User: A flat patch of protein with greasy residues at its centre and charged ones around its edge sets a binder two jobs at once: fill the greasy part snugly, and answer each charge with its opposite. The target here is a lipoyl-binding domain-containing protein from Archaea, and the binder is a nanobody. How do single side chains decide whether both jobs get done?
Target sequence: MQIEEFEFPEDRYYLKNHAWLKQSNDSIQVGITSLGESLSKGIVHIDLPDPGDVIEAGDILIAYETIKAVSQITLPFNSIVAEVNEILWETPNKINENSYETWIVSVKGEPSHYMKVDEACTYYKELIKKERNRYTQ
Starting nanobody: QVQLQESGGGLVQAGGSLRLSCAASGSISIFNVMGWYRQAPGKQRELVAVINDKRIVYADSVKGRFTISRDNAKNTVYLQMDSLRPEDTAVYYCNALRFLGGLQDYWGQGTQVTVSS

A model of the two together, with the target as the first chain:
């Protein structure tokens, strides 16, 4: 599904913090939406957890830096880190190149408090509308 | 071949207690992460409690009532369930994770816990 220039694939779930969640075998891949990466252009460093880390809901899962800011991804559910995308140690900008093909971590857990694509599009359409109104479109 | 065997389930009155055990066989290596999940009929599976060498995390619904622990020498994880409620009725599954040349993910067959009001 597409809202203006930002795509929201129908094969995954979304959080309100620009993260996407995609079921993959017995784990959940976590990445950043195209809208989220557009707000975080130029990722120069990413701080990945270790496999086996136990992450409580609301704790930092991923931290990343752009030239201007530090950002973070949290999950609204408890999880265990299953895998990390180790290529992002050397090339974190792959997230900016194709955010939906570049998963960052995968976790074990049972997702909750997520949006399906229809709800996500409604939520992010309002967010984009607010940003566009600020810039006179 | 790694096998996880749960025990300790059963029928209990509300307010009662049960202690679940899950013993791993077929491996002398300890697991990096062990935990308990549950699934009630018609509901999605829920992560109840998980433990590694650094921390323990619980689902909000069980905090203060359930206690996870492990005995690494026995490759066994426990779940002490106190102040049981009818909504705790579910099949409880043991889960163990090991990172050895990649993720190894093992599940038990489950044990029924039924809490009557």
């Amino acid at each position: 599904m597409q809202i203006e220039e930002f795509e929201f694939p129908e094969d995954r779930y979304y959080l309100k913090n620009h993260a996407w969640l995609k079921q993959s075998n017995d784990s959940i891949q976590v990445g950043i939406t195209s809208l989220g990466e557009s707000l975080s252009k130029g990722i120069v460093h990413i701080d990945l957890p270790d496999p086996g880390d136990v992450i409580e809901a609301g704790d930092i899962l991923i931290a990343y830096e752009t030239i201007k800011a530090v950002s973070q991804i949290t999950l609204p559910f408890n999880s265990i880190v299953a895998e990390v995308n180790e290529i992002l140690w050397e090339t974190p900008n792959k997230i900016n190149e194709n955010s939906y093909e570049t998963w960052i971590v995968s976790v074990k857990g049972e997702p909750s408090h997520y949006m399906k694509v229809d709800e996500a599009c409604t939520y992010y359409k309002e967010l984009i509308k607010k940003e566009r109104n600020r810039y006179t479109q | 071949q790694v096998q996880l065997q749960e025990s300790g389930g059963g029928l209990v009155q509300a307010g009662g207690s049960l202690r679940l055990s899950c013993a791993a066989s077929g491996s002398i290596s300890i697991f990096n992460v062990m935990g308990w999940y549950r699934q009630a009929p018609g509901k999605q599976r829920e992560l109840v409690a998980v433990i590694n060498d650094k921390r323990i995390v619980y689902a909000d619904s069980v905090k203060g009532r359930f206690t996870i622990s492990r005995d690494n020498a026995k490759n066994t994880v426990y779940l002490q369930m106190d102040s049981l409620r009818p909504e705790d009725t579910a099949v409880y599954y043991c889960n163990a994770l090991r990172f050895l040349g990649g993720l190894q993910d093992y599940w038990g067959q489950g044990t029924q816990v039924t809490v009557s009001s």

Model: Every structure and every binding outcome we discuss is the output of a structure prediction model; nothing was measured. In the starting model, the binder's Val33, Val50 and Leu97 pack on the target's Ile80, and Phe99 covers the target's Pro51, Gly52 and Ala82. Around them, the binder's Arg55 pairs with the target's Glu56 and Asp59, Asp105 with Lys108, and the framework's Arg45 with Glu110. This design is the first incumbent.

User: Take Val50 to Leu together with Asp105 to Trp. What do the old residues do?

Model: Val50, in CDR2, packs on the target's Val54 and Ile80. Asp105, in CDR3, forms a salt bridge with the target's Lys108, though the target's Asp26 sits close by with the same charge. The variant is expected to be a much weaker binder than the incumbent, which stays. The model no longer settles on a confident placement. A likely contributor is that Trp carries no charge to pair with Lys108, but the Leu50 edit is not separated from it.

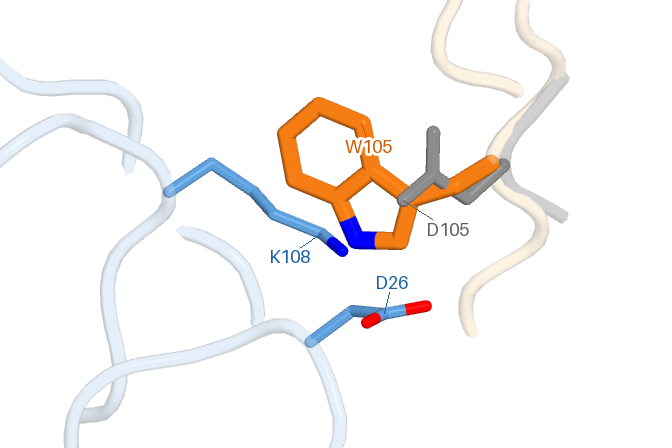
Asp105 to Trp, laid onto the earlier design's pose, near the target's Asp26 and Lys108; the old side chain is gray, the new one orange and the target's residues blue. Throughout, dashed lines are the polar contacts of just the one model drawn; the description keeps to bonds found in a majority of the models.

User: What about Val33 to Asn, Asn52 to Val and Leu103 to Glu, all at once?

Model: Val33, in CDR1, packs on the target's Gly52 and Ile80. Asn52, in CDR2, uses its side chain to hydrogen-bond the backbone of the target's Gly52, and also packs on Val54. Leu103, in CDR3, only grazes Ala82 and Lys108. Against the incumbent, the edits are predicted to be severely damaging together, with no dependable binding pose, so none is kept. Plausibly the first two put polarity and greasiness in the wrong places: Asn33 faces Ile80, while Val52 cannot make a side-chain hydrogen bond.

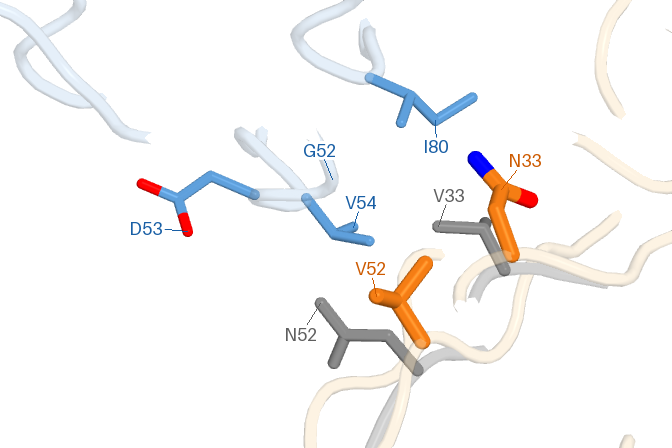
Val33 to Asn and Asn52 to Val, laid onto the earlier design's pose, near the target's Gly52, Asp53, Val54 and Ile80.

User: Now Val33 to Gly with Phe99 to Tyr. The second looks like a small step.

Model: It adds one hydroxyl to a ring that packs on the target's Pro51, Gly52 and Ala82. Val33 still has its place against Gly52 and Ile80. The variant greatly underperforms the incumbent in silico, and its modelled pose is again unreliable. Gly33 has no side chain with which to cover Ile80, which may explain part of the drop. Whether Tyr99 hurts by itself can't be told from this pair.

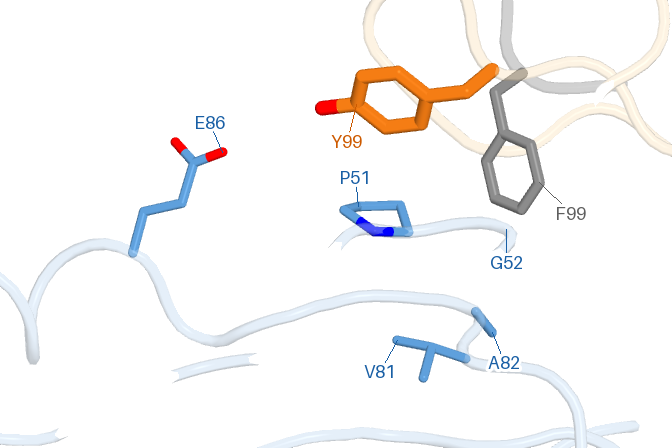
Phe99 to Tyr, near the target's Pro51, Gly52, Val81, Ala82 and Glu86.

User: Consider Val57 to Met, Ala59 to Gly and Phe99 to Leu.

Model: Val57, in CDR2, packs on the target's Val54, Glu56 and Asn78; its neighbour Ala59 just brushes Asn78; Phe99 is as before. The modelled interface deteriorates, plainly though not drastically, and the incumbent remains. Met57 keeps its predecessor's contacts, Gly59 has none that last, and Leu99 holds only Pro51. Farther off, Tyr37 stops packing on the target's Glu110, Arg45 loses its salt bridge there, and Lys63 loses one with Glu56. Leu has no aromatic ring, so it probably covers less surface than Phe99 did.

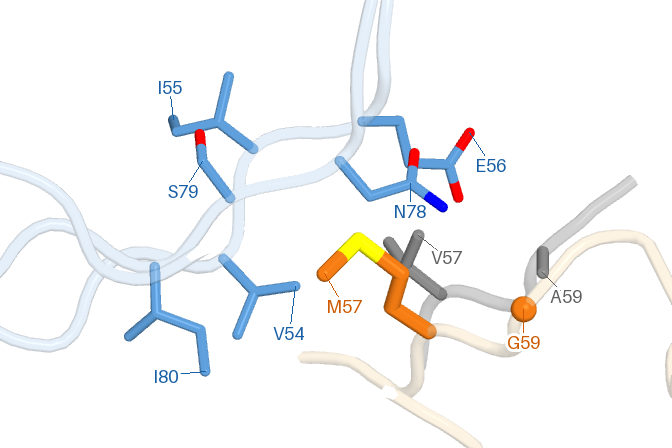
Val57 to Met and Ala59 to Gly, near the target's Val54, Ile55, Glu56, Asn78, Ser79 and Ile80.

User: Next, Asn52 to Lys, Arg55 to Lys and Leu97 to Ile.

Model: Asn52 holds the backbone of the target's Gly52. Arg55 packs on Val54, hydrogen-bonds its backbone, and forms salt bridges with Glu56 and Asp59. Leu97, in CDR3, packs on Ile80 and Lys108. The variant is expected to be a far weaker binder than the incumbent, without a confident pose, and is dropped. Lys52 is longer than Asn and charged, so it may not fit the same spot, but the three edits can't be told apart here.

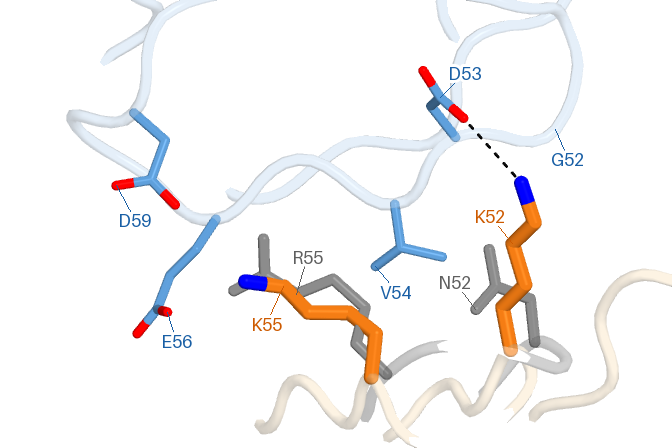
Asn52 to Lys and Arg55 to Lys, near the target's Gly52, Asp53, Val54, Glu56 and Asp59.

User: Suppose Arg55 to Lys is paired with Val57 to Ala instead.

Model: That puts Lys opposite the target's Glu56 and Asp59, and trims a side chain that packs on Val54, Glu56 and Asn78. The pair is predicted to be advantageous, so Lys55 and Ala57 are both carried forward in a new incumbent. Lys55 keeps both salt bridges and packs on Val54 and Glu56, but gives up the hydrogen bond to Val54's backbone. Ala57 packs on Glu56 alone, and Lys63 loses its salt bridge with Glu56. Contacts are lost overall, so they don't explain the gain. What they do show is that Lys can supply the positive charge needed at 55.

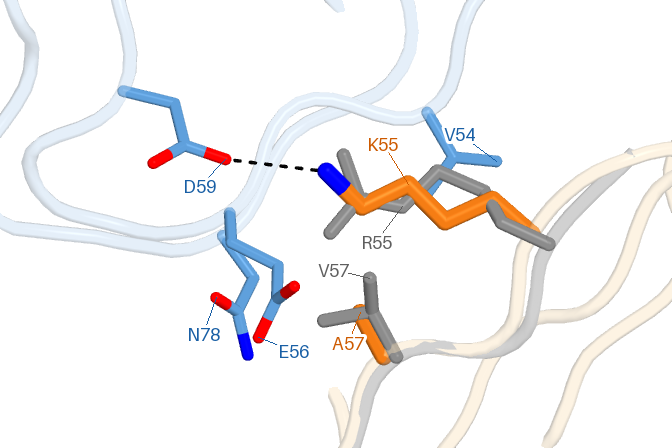
Arg55 to Lys and Val57 to Ala, near the target's Val54, Glu56, Asp59 and Asn78.

User: On that incumbent, try Asn52 to Tyr, Leu103 to Val and Asp105 to Glu.

Model: Asn52 still hydrogen-bonds Gly52's backbone, Leu103 grazes the target's Ala82 and Lys108, and Asp105 pairs with Lys108. The variant falls far behind the incumbent in silico and loses its confident pose; nothing is kept. Tyr52 is much bulkier than Asn, so crowding against the target is a reasonable suspicion. Glu105 keeps the old charge, which makes it a less obvious culprit, though the trio leaves that open.

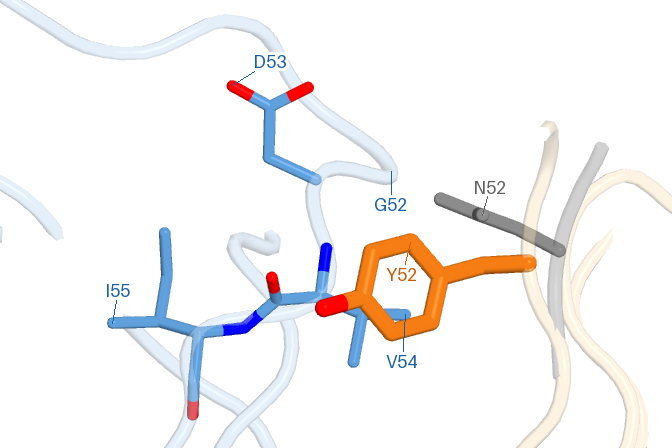
Asn52 to Tyr, laid onto the earlier design's pose, near the target's Gly52, Asp53, Val54 and Ile55.

User: And Asp105 to Glu with different company: Asp53 to Arg and Ala59 to Leu?

Model: Asp53, in CDR2, has no steady contact with the target, and Ala59 only brushes Asn78. Asp105 has its salt bridge with Lys108 and its uneasy closeness to Asp26. The modelled interface improves, and Arg53, Leu59 and Glu105 all join the incumbent. Yet Arg53 still touches nothing steadily, Leu59 only brushes Asn78, and Glu105 repeats Asp105's contacts, while Lys55 loses its salt bridge with Glu56. The contacts therefore don't account for the gain. Arg53 does replace a negative charge with a positive one on a loop facing acidic residues, which may help at a distance.

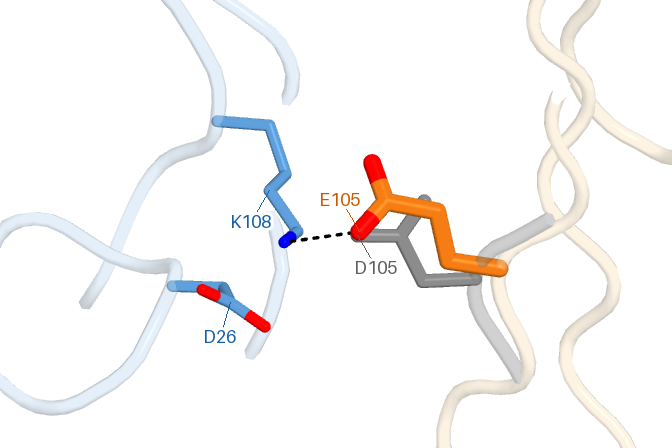
Asp105 to Glu, near the target's Asp26 and Lys108.

User: What if Lys55 becomes Trp and Leu97 becomes Gln?

Model: Lys55 packs on the target's Val54 and Glu56 and keeps its salt bridge with Asp59, while Leu97 packs on Ile80. Together these edits are predicted to be highly damaging relative to the incumbent, which is retained; no trustworthy pose emerges. Both run against the local chemistry: Trp55 offers no charge to the acidic residues, and Gln97 sets a polar group against greasy Ile80. Either could be responsible.

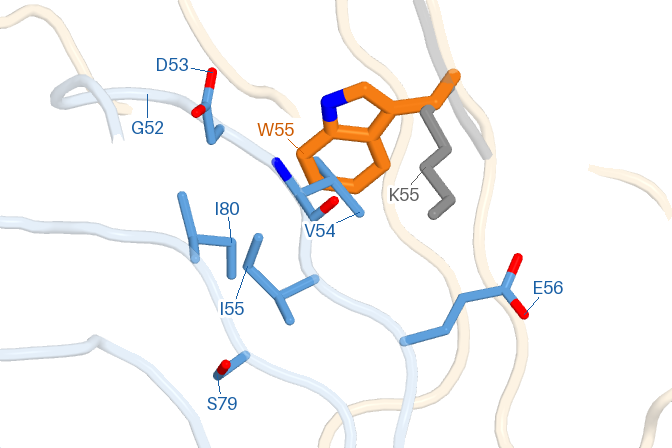
Lys55 to Trp, laid onto the earlier design's pose, near the target's Gly52, Asp53, Val54, Ile55, Glu56, Ser79 and Ile80.

User: Now two residues away from the contact surface: Asn32 to Asp and Leu100 to Glu.

Model: Asn32 is in CDR1 and Leu100 in CDR3, and neither has a steady contact with the target. The variant outperforms the incumbent in silico, so Asp32 and Glu100 are carried forward. The new residues don't touch the target either. The visible change is elsewhere: Lys55 regains its salt bridge with Glu56. That fits a better interface, but how these edits would bring it about isn't clear.

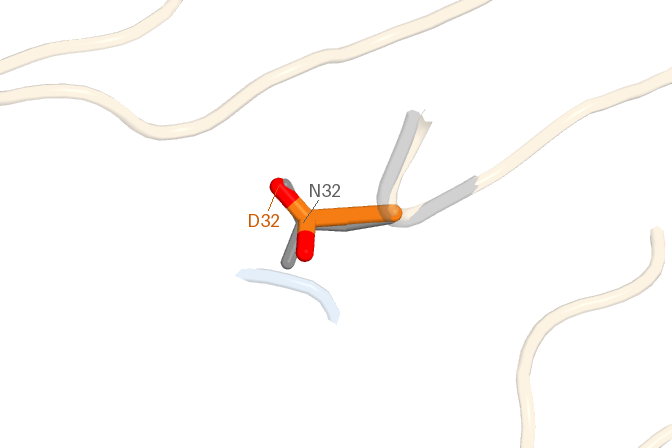
Asn32 to Asp, with no target residue close enough to be drawn.

User: Would more aromatic surface help? Leu59, Leu97 and Leu103 all go to Phe.

Model: Leu59 brushes the target's Asn78, Leu97 packs on Ile80, and Leu103 skims Ser27, Ala82 and Lys108. The variant is expected to be a much weaker binder than the incumbent, and the model can't place it with confidence. All three Leu residues stay. Adding several large rings at once may simply overfill the space, though which of them matters most is unknown.

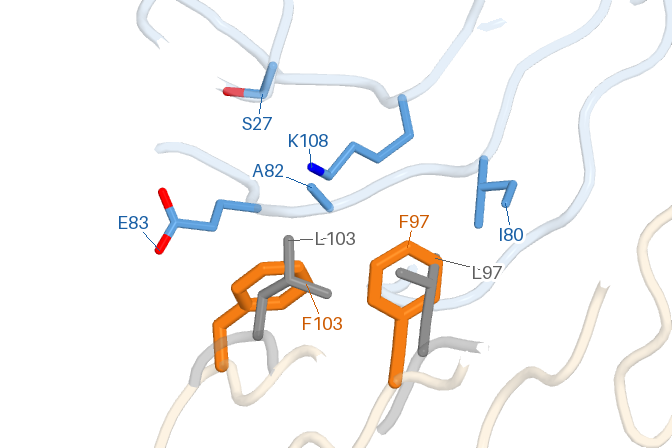
Leu97 to Phe and Leu103 to Phe, near the target's Ser27, Ile80, Ala82, Glu83 and Lys108.

User: Val33 to Thr is a near match in shape. Combine it with Asn52 to Tyr.

Model: Val33 packs on the target's Gly52 and Ile80, and Asn52 has its hydrogen bond to Gly52's backbone and its packing on Val54. The modelled interface deteriorates badly, with no confident pose, and the incumbent stands. Thr33 brings a polar hydroxyl to a greasy contact, and Tyr52 again brings bulk. Tyr52 has now appeared in two strongly weakened variants, but never alone.

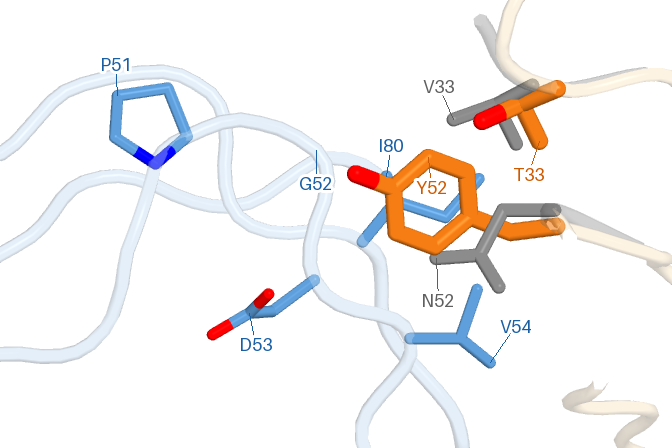
Val33 to Thr and Asn52 to Tyr, near the target's Pro51, Gly52, Asp53, Val54 and Ile80.

User: Here is a gentler-looking pair: Ile56 to Val and Leu59 to Ser.

Model: Both old residues are in CDR2 and make only glancing contact, Ile56 with the target's Glu56 and Leu59 with Asn78. Even so, the variant greatly underperforms the incumbent in silico, and neither edit is kept. Val56 and Ser59 make the same light contacts as before. The damage shows in the framework, where Tyr37 and Arg45 lose their hold on the target's Glu110 and the binder's Glu46 ends up near that like charge. Losing the Arg45 salt bridge plausibly matters, but the contacts don't say why these edits would cause it.

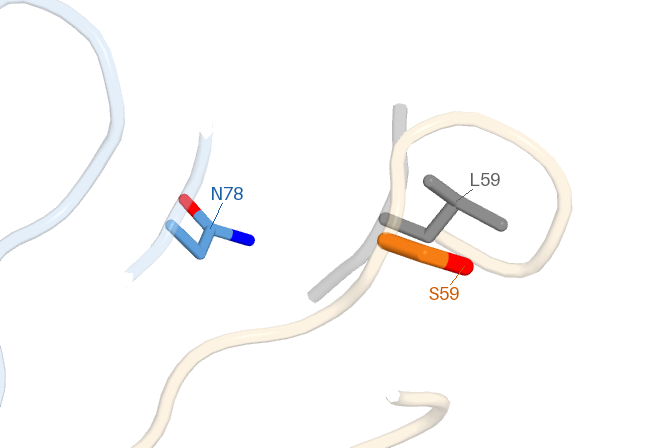
Leu59 to Ser, near the target's Asn78.

User: Try Asn52 to Gln, which keeps the amide, with Ala57 to Val.

Model: Asn52 has the hydrogen bond to Gly52's backbone, and Ala57 now packs on the target's Asn78. The variant is expected to be a weaker binder than the incumbent, so both old residues remain. Gln52 still packs on Val54 but loses the hydrogen bond, perhaps because its chain is longer. Val57 gains contact with Val54 and Glu56, yet Lys55 loses its packing and salt bridge with Glu56, and Glu105 stops packing on Lys108. The added contact at 57 doesn't make up for the rest.

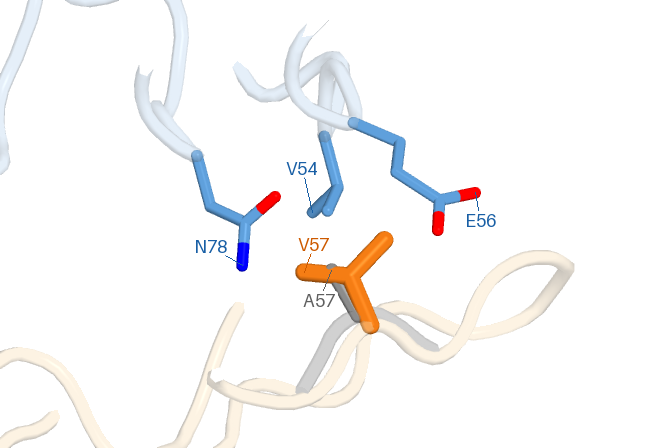
Ala57 to Val, near the target's Val54, Glu56 and Asn78.

User: What of Val33 to Leu, Ile56 to Ala and Tyr58 to Pro?

Model: Val33 packs on the target's Gly52 and Ile80, Ile56 grazes Glu56, and Tyr58 hydrogen-bonds Asn78 through its own backbone. The combination is predicted to be severely damaging compared with the incumbent, and its pose can't be trusted; none of it is adopted. Proline alters the very backbone that makes the Asn78 bond, so it is a natural suspect. Leu33 is also larger than Val, and the two effects are not separated.

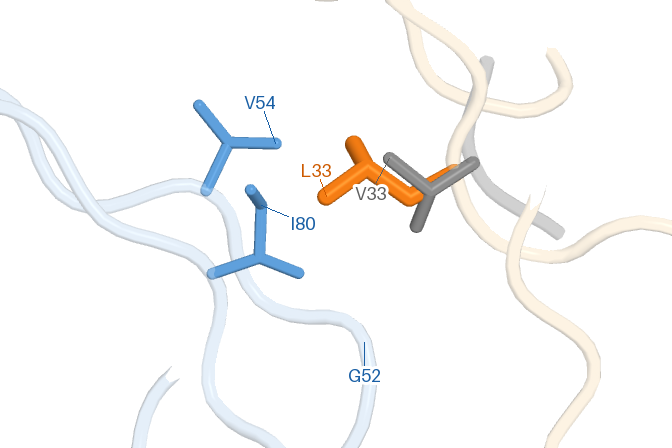
Val33 to Leu, laid onto the earlier design's pose, near the target's Gly52, Val54 and Ile80.

User: Back to residues that touch nothing: Ser29 to Phe and Arg53 to Lys.

Model: Ser29, in CDR1, and Arg53 both lack steady contact with the target. The pair is predicted to be tolerated, leaving the outlook essentially unchanged, so the incumbent keeps Ser29 and Arg53. Phe29 and Lys53 make no steady contact either. Lys53 preserves the positive charge, which is consistent with so little changing.

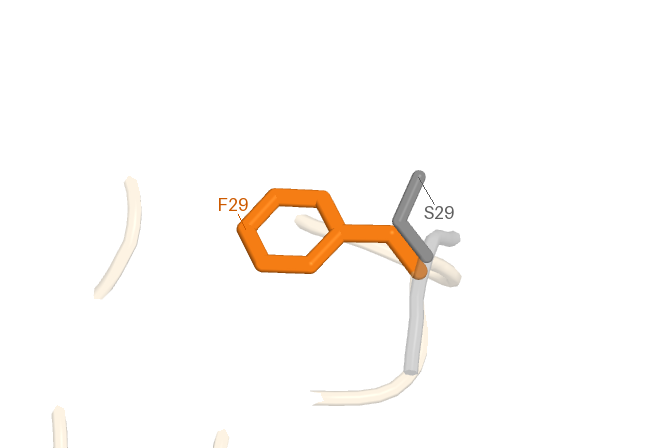
Ser29 to Phe, with no target residue close enough to be drawn.

User: Leu59 to Ser again, this time with Leu103 to Ile?

Model: Leu59 brushes the target's Asn78, and Leu103 skims Ser27, Ala82 and Lys108. The variant is expected to be a far weaker binder than the incumbent, and both Leu residues stay. Ile103 actually packs more firmly on Ala82 and Lys108, while Ser59 still brushes Asn78. But Tyr37 and Arg45 no longer pack on Glu110, and Ala57 leaves Asn78. Ser59 is smaller and more polar than Leu, which may unsettle this edge, though it has been tried only alongside other edits.

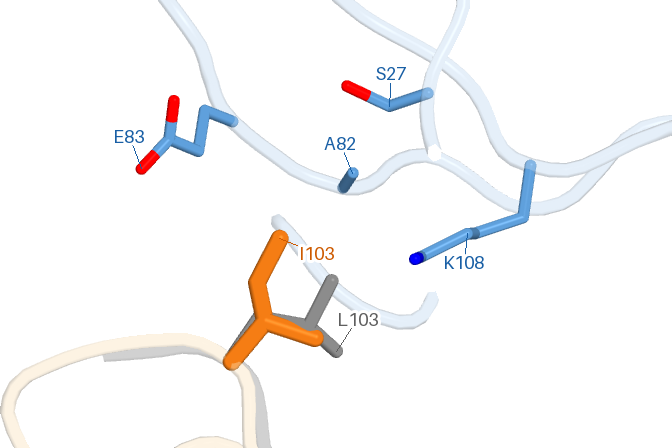
Leu103 to Ile, near the target's Ser27, Ala82, Glu83 and Lys108.

User: And Val50 to Pro with Leu59 to Ile?

Model: Val50 packs on the target's Val54 and Ile80, and Leu59 brushes Asn78. The modelled interface deteriorates relative to the incumbent, by a plain margin, and the edits are set aside. Pro50 and Ile59 keep the old contacts, but the binder's Leu47 shifts from Asn78 to Ile80, and Glu105 stops packing on Lys108. Proline restricts the backbone, which may be what disturbs the neighbours.

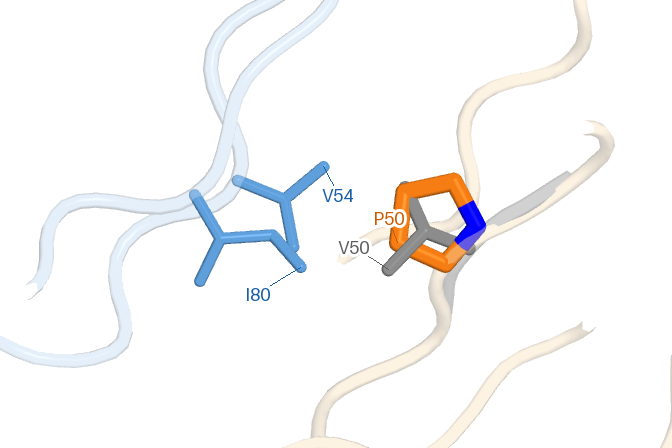
Val50 to Pro, near the target's Val54 and Ile80.

User: Which design is the overall best, then, and what does this target want from a binder?

Model: The best is the incumbent that took in Asp32 and Glu100, along with the earlier Arg53, Lys55, Ala57, Leu59 and Glu105. It is predicted to be a much stronger binder than the starting design, though whether it really binds is unknown.
Best design: QVQLQESGGGLVQAGGSLRLSCAASGSISIFDVMGWYRQAPGKQRELVAVINRKKIAYLDSVKGRFTISRDNAKNTVYLQMDSLRPEDTAVYYCNALRFEGGLQEYWGQGTQVTVSS

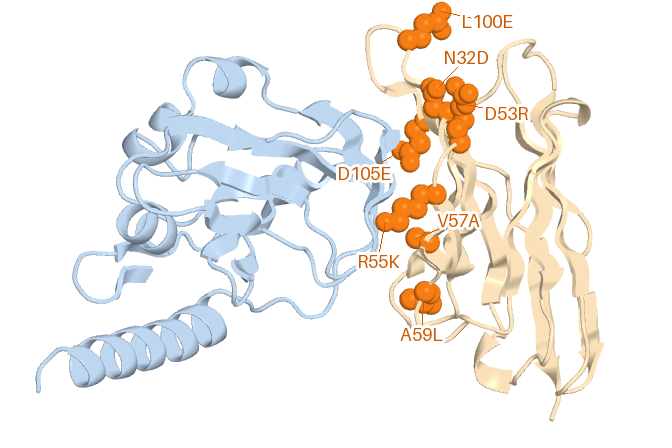
The whole final complex, with the target in pale blue, the binder in pale orange and the side chains that differ from the start as orange spheres.

User: And the lessons, position by position?

Model: The predictions favor a compact, greasy centre. Val33 and Val50 sit against the target's Ile80, with Leu97 beside them, and every replacement tried there, whether polar, larger, smaller or merely reshaped, came in a weakened variant. Phe99 seems to suit Pro51, Gly52 and Ala82, since neither Tyr nor Leu did well in its place. Asn52 looks especially demanding: Val, Lys, Tyr and Gln all came with losses, which fits a short side chain that can hydrogen-bond Gly52's backbone.

Around that centre, charge should be matched. Position 55 wants a positive side chain facing the target's Glu56 and Asp59, and Lys serves in the best design. Position 105 wants an acid for Lys108; Glu works there, despite Asp26 nearby. Arg45 and Tyr37 should keep their hold on Glu110, and Tyr58 its backbone bond to Asn78. Small Ala57 and greasy Leu59 belong to the best design, while Ser59 appeared only in strongly weakened variants.

What to avoid is bulk at 52, polarity against Ile80, proline at 50 or 58, and loss of charge at 55 or 105. Most of these edits were tried in company, so each is a lead rather than a proven cause. The gains that came with Asp32, Arg53 and Glu100, none of which steadily touches the target, are a reminder that contacts alone don't explain everything the model prefers.